Designing a nanobody against ribosomal protein uS7

The site on small ribosomal subunit protein uS7 of Cutibacterium acnes posed a problem of mixed chemistry. Charged side chains lay among methionine, alanine and aromatic residues, and a binder had to cover nonpolar surface without paying too much to strip water from the charges. All structures and outcomes here were model-based predictions, and none was tested experimentally.

Target sequence: MPRKGPAPKRPVMVDPVYGSPLVSQLVSKILLDGKKTVAQNIVYTALEGCRAKNNTDPVQTLKRALDNIKPSLEVKSRRVGGATYQVPVEVKPARQTTLAMRWLVNFSRERREKTMAERLMNEILDASNGLGASVKRREDTHKMAEANRAFAHYRW

Starting nanobody sequence: EVQLVESGGGLVQPGRSLTLSCAASGFPFSSAVMGWYRQAPGKQRELVAAILSDVTFYADSVKGRFTISRDNAKNSIYLQMNSLRPEDTALYYCAALDLSTKRKYWGQGTQVTVSS

The predicted pose of the binder on its target:
Amino acid sequence: MPRKGPAPKRPVMVDPVYGSPLVSQLVSKILLDGKKTVAQNIVYTALEGCRAKNNTDPVQTLKRALDNIKPSLEVKSRRVGGATYQVPVEVKPARQTTLAMRWLVNFSRERREKTMAERLMNEILDASNGLGASVKRREDTHKMAEANRAFAHYRW
Amino acid sequence: EVQLVESGGGLVQPGRSLTLSCAASGFPFSSAVMGWYRQAPGKQRELVAAILSDVTFYADSVKGRFTISRDNAKNSIYLQMNSLRPEDTALYYCAALDLSTKRKYWGQGTQVTVSS
């Protein structure tokens, strides 16, 4: 007996223009109301704007930006003897990427440039140079964690 | 001289809301870790929430119900307490950690009582 018809098409797993899972993740974070083409246009315009500004592969610029945004430490609660303390914990790699993407998008939206593509471009460029609100958020996250480590003996 | 002055405590019914305020002076407010602690009768003082710049932390028991915020122009922090429960009854303290001197400061506390 013959088999049924052919299998359905496989979904595209990576971004079709840059071939990068980082770009696909960024598109997903930008996505509003299921309008993938609008989100792709914002991201591609921002990435090509980065290329125009620094003459560098924009996927590498994005990777550098995300690496500068990824936190390695954060604070979690710990219960000891009926009391709650803040303790520094290492951030797992998957969560580092999640937080970095979230912060990059959210702080881009808070920028004052005219279009979302310009906001995203400038935040990526700033972060790739160790600057900008996303990197500042990482720094403050680490400062909160370090403060808890330094003063663990003195009970908050 | 460092001062932390809490206000906004009181008696409220379960399920209601209350906002605590803390006015701070005498140290570099914008670079300090600010926080709220509470102490119920017969219990140790425990951290409720902390804030540095835009980074916040919450005890698991208050997450989703309480929100800490800061206003650098007024040198103040706030604790919005929603969906209050009888176990939230405690003396609430404003606290500051000056990161440059590593000194800790405490307010006098404001009483929050949640009961029918």

Residues were numbered sequentially along each chain, without an antibody numbering scheme. The starting design, which could not be placed on the target with confidence, was the first running best.

V55E, in the binder's CDR2, was predicted to render it less potent at binding the target. A small nonpolar side chain became an acidic one, but neither design had a reliable pose, so no contacts explained the loss. Val55 stayed.

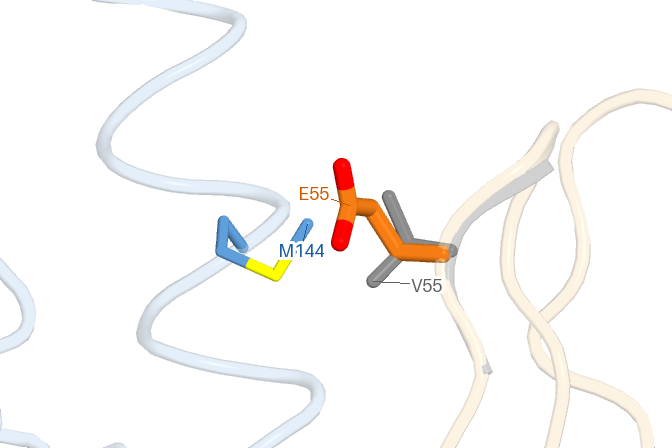
V55E near target Met144, with the old binder laid onto the new pose, the old side chain gray, the new one orange and the target's residues blue. Only one of the repeated predictions is pictured each time, with dashes for its possible hydrogen bonds; the text counts only contacts that most of the models share.

F57E, also in CDR2, was a predicted loser for binding. It exchanged an aromatic ring for a carboxylate, and the complex remained too uncertain to interpret. The change was dropped.

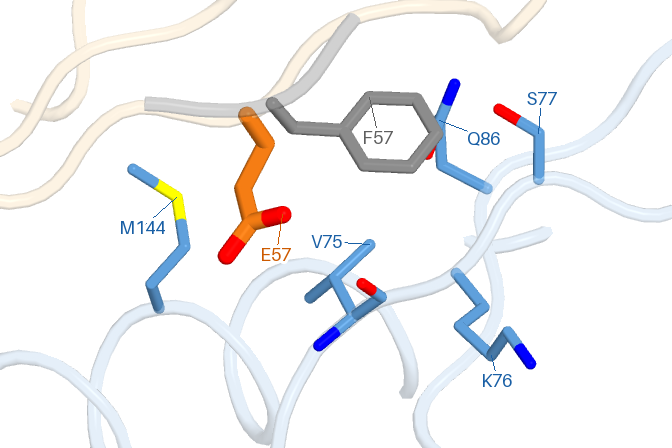
F57E with target Val75, Lys76, Ser77, Gln86 and Met144.

L52I in CDR2 and K104I in CDR3 came together, and the variant's modelled hold was far firmer than that of the running best. A credible pose emerged, with binder Ile52 against the target's helical Asp140, Lys143 and Met144, and binder Ile104 against target Phe151 and Tyr154. Isoleucine plausibly suited both the aliphatic parts of the first patch and the rings of the second, although the gain could not be assigned to either change alone. Both were carried forward.

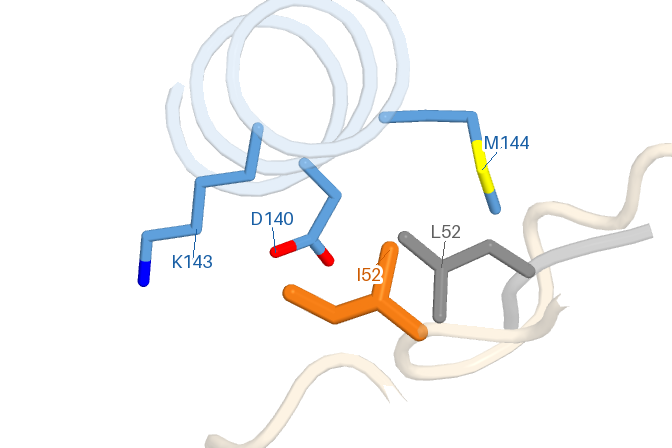
L52I with target Asp140, Lys143 and Met144.

L97Q, in CDR3, was computed to be an affinity-reducing change. Binder Leu97 had rested on target Ala147, Ala150 and Phe151. Glutamine lost Ala150, and elsewhere the salt bridge from binder Asp54 to target Arg137 disappeared, though binder Gln44 gained hydrogen bonds. A polar amide was probably a poor match for this nonpolar patch, and Leu97 was kept.

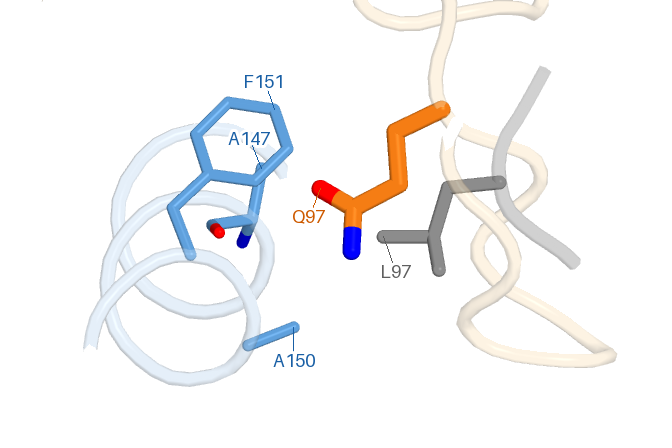
L97Q with target Ala147, Ala150 and Phe151.

The I52W variant was expected to lose a great deal of affinity. Where isoleucine had fitted against target Asp140, Lys143 and Met144, tryptophan left the binder without a dependable pose. The indole may have been too large to sit against the helix, and it was discarded.

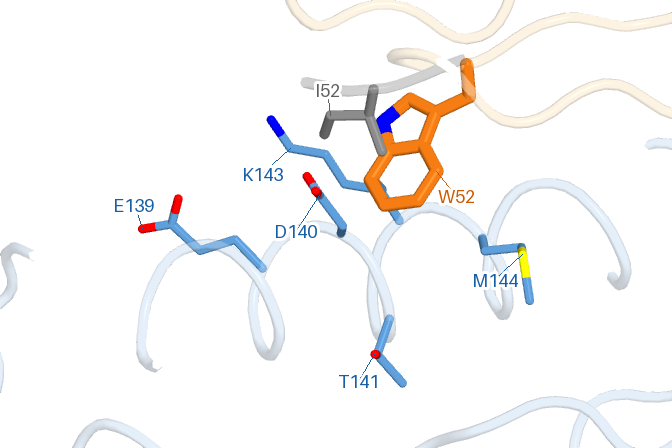
I52W with target Glu139, Asp140, Thr141, Lys143 and Met144.

I52F left the binder's predicted potency about equal to that of the running best. The ring touched target Asp140 and Lys143 but not Met144, and the pose shifted. Binder Val33 reached target Met144 and Trp156, while binder Asp54 lost its salt bridge. Gains and losses apparently balanced, suggesting that a ring smaller than indole could be accommodated. Ile52 remained.

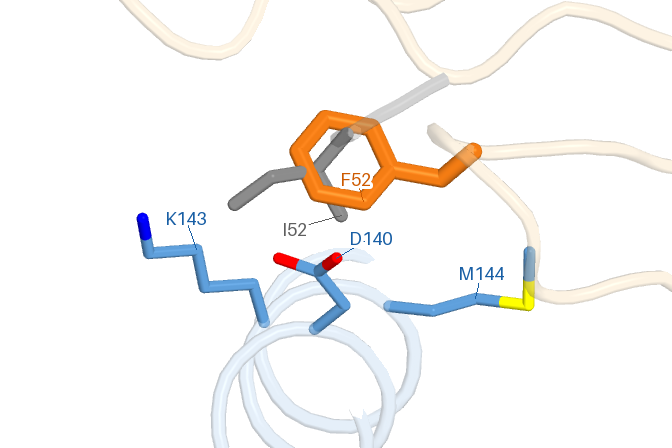
I52F with target Asp140, Lys143 and Met144.

V55T was, by a slight margin, a predicted loser for binding. Binder Val55 had lain against target Arg137, Asp140 and Met144, whereas threonine engaged only Asp140, with a new hydrogen bond. Binder Ser53 also lost its hydrogen bonds. The hydroxyl seemed not quite to repay the lost nonpolar contact, and valine stayed.

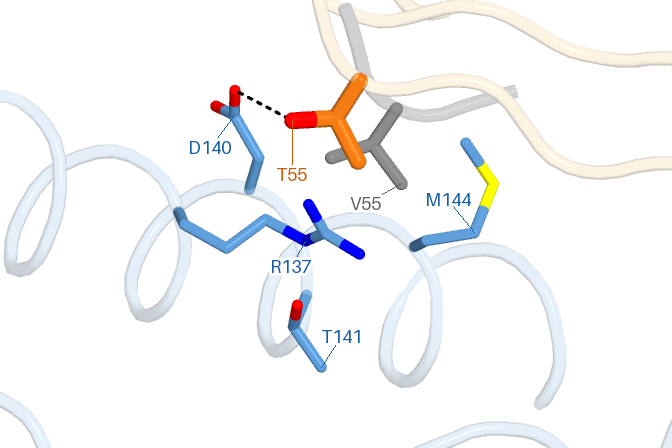
V55T with target Arg137, Asp140, Thr141 and Met144.

Judged against the running best, the F57T variant's modelled hold was far firmer. Binder Phe57 had leaned on Val75 and Gln86 in the target's strands. Threonine instead hydrogen-bonded to Gln86 and settled against target Met144 and Trp156. The binder's backbone also gained hydrogen bonds, from Leu47 to the backbone of target Arg155 and from Tyr58 to target Gln86. A small, neutral side chain may have let the surfaces close together. This variant became the running best.

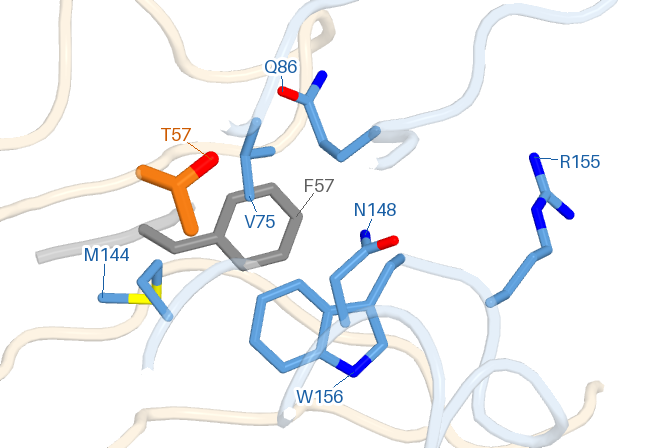
F57T with target Val75, Gln86, Met144, Asn148, Arg155 and Trp156.

S53G, in CDR2, was computed to be an affinity-enhancing change. Binder Ser53 had hydrogen-bonded to target Lys136 and Asp140, while glycine only grazed Asp140, so the contacts did not explain the gain. Glycine's backbone freedom may have eased the fit of the loop. The change was carried forward.

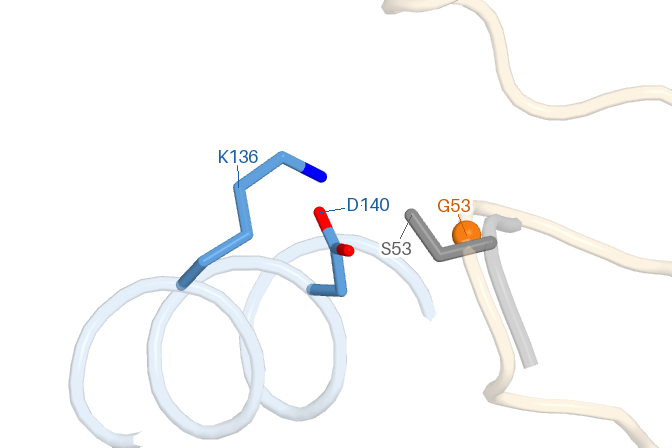
S53G with target Lys136 and Asp140.

The V55D variant was expected to lose much of its affinity. In the running best, binder Val55 covered target Arg137, Asp140, Thr141 and Met144, but with aspartate no trustworthy pose remained. Burying a carboxylate near Asp140 could have brought both repulsion and a desolvation cost. The change was dropped.

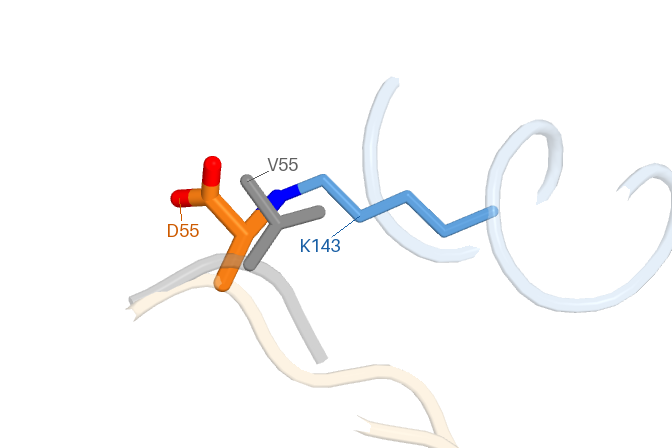
V55D near target Lys143, with the old binder laid onto the new pose.

V55I together with I104W was predicted to render the binder far less potent. Binder Ile55 kept valine's partners, and Trp104 added target Ala150 to Phe151 and Tyr154. In the framework, however, binder Leu47 lost its backbone bond to target Arg155 and its contact with Trp156, and binder Tyr37 left target Tyr154 for Phe151. Extra bulk may have displaced the framework, though neither change could be blamed alone. Neither was kept.

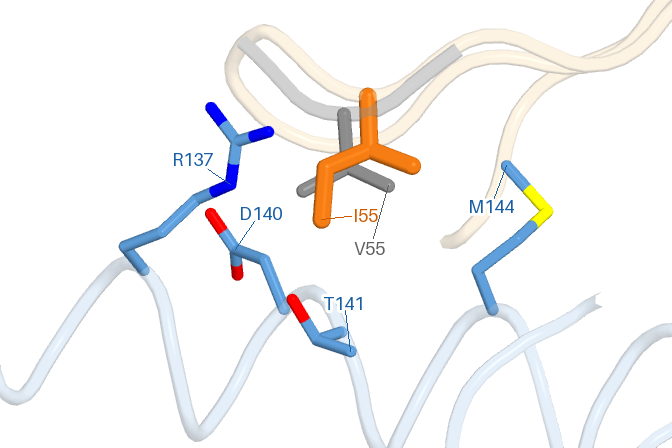
V55I with target Arg137, Asp140, Thr141 and Met144.

I104R was a predicted loser for binding by a wide margin. Arginine retained target Phe151 and Tyr154, reached Trp156 and hydrogen-bonded to the backbone of Ala150. Yet binder Leu47 again let go of target Arg155 and Trp156, and binder Tyr37 left Tyr154. The long, charged side chain appeared to win local contacts at the framework's expense. Ile104 stayed.

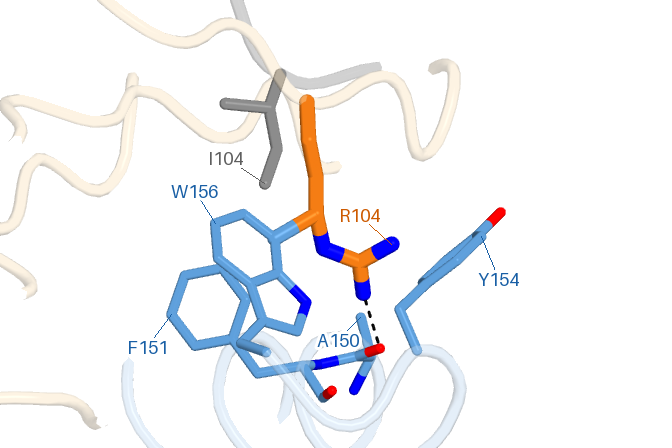
I104R with target Ala150, Phe151, Tyr154 and Trp156.

With V55K, the modelled hold was far looser than that of the running best. Valine's seat on the target helix gave way to an uncertain pose, and the change was discarded. Since glutamate and aspartate had also fared poorly, charge of either sign seemed unsuitable here, despite the nearby target Arg137 and Asp140.

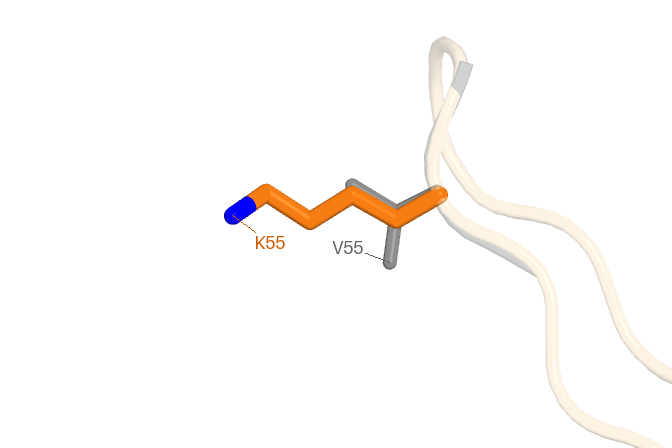
V55K, with the old binder laid onto the new pose and no target residue close enough to be drawn.

V33M in CDR1, combined with V55H, was computed to be strongly affinity-reducing. Binder Val33 had touched target Ala147, and methionine added Lys143 and Met144, while binder His55 kept valine's partners. The backbone bond from binder Leu47 to target Arg155 was lost, as was the contact of binder Thr57 with target Trp156. The larger side chains may have crowded the interface, but their effects could not be separated. Both were dropped.

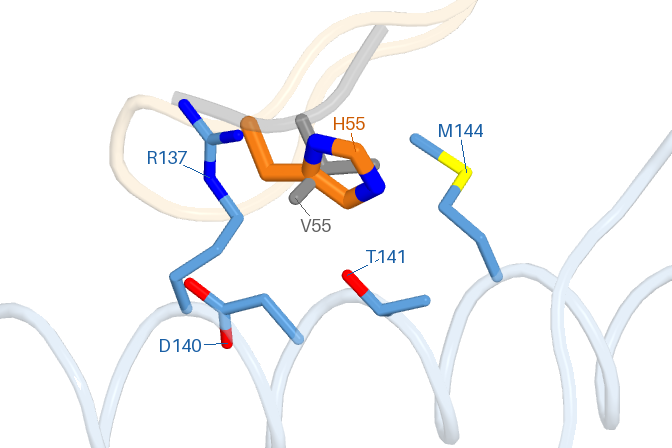
V55H with target Arg137, Asp140, Thr141 and Met144.

The best design overall carried L52I, S53G, F57T and K104I, and was predicted to bind far better than the start, with a confidently modelled interface.

Final sequence: EVQLVESGGGLVQPGRSLTLSCAASGFPFSSAVMGWYRQAPGKQRELVAAIIGDVTTYADSVKGRFTISRDNAKNSIYLQMNSLRPEDTALYYCAALDLSTKRIYWGQGTQVTVSS

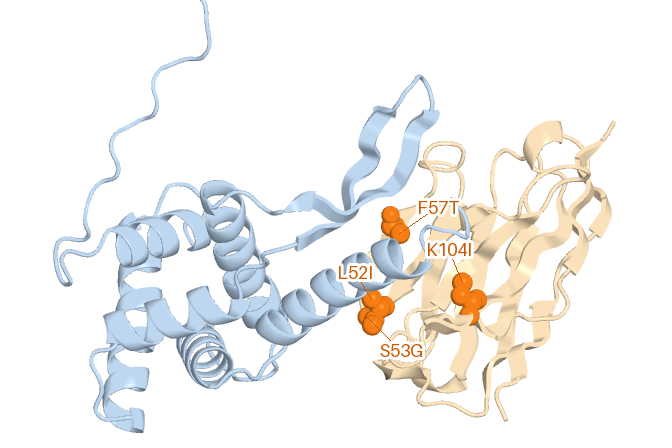
The final complex, with the target pale blue, the binder pale orange and the side chains that differ from the start shown as orange spheres.

The predictions favored compact, uncharged side chains around target Met144. In the binder, that meant isoleucine at 52 (phenylalanine did about as well), valine at 55 and threonine at 57, with glycine beside them at 53. The target's aromatic Phe151, Tyr154 and Trp156 were best met by aliphatic Leu97 and Ile104, supported by framework Tyr37, Leu47 and Trp106. The predictions disfavored charge at 55, glutamate or phenylalanine at 57, tryptophan at 52, glutamine at 97 and arginine at 104. They also disfavored larger side chains whose added contacts came with the loss of the backbone hydrogen bond between binder Leu47 and target Arg155.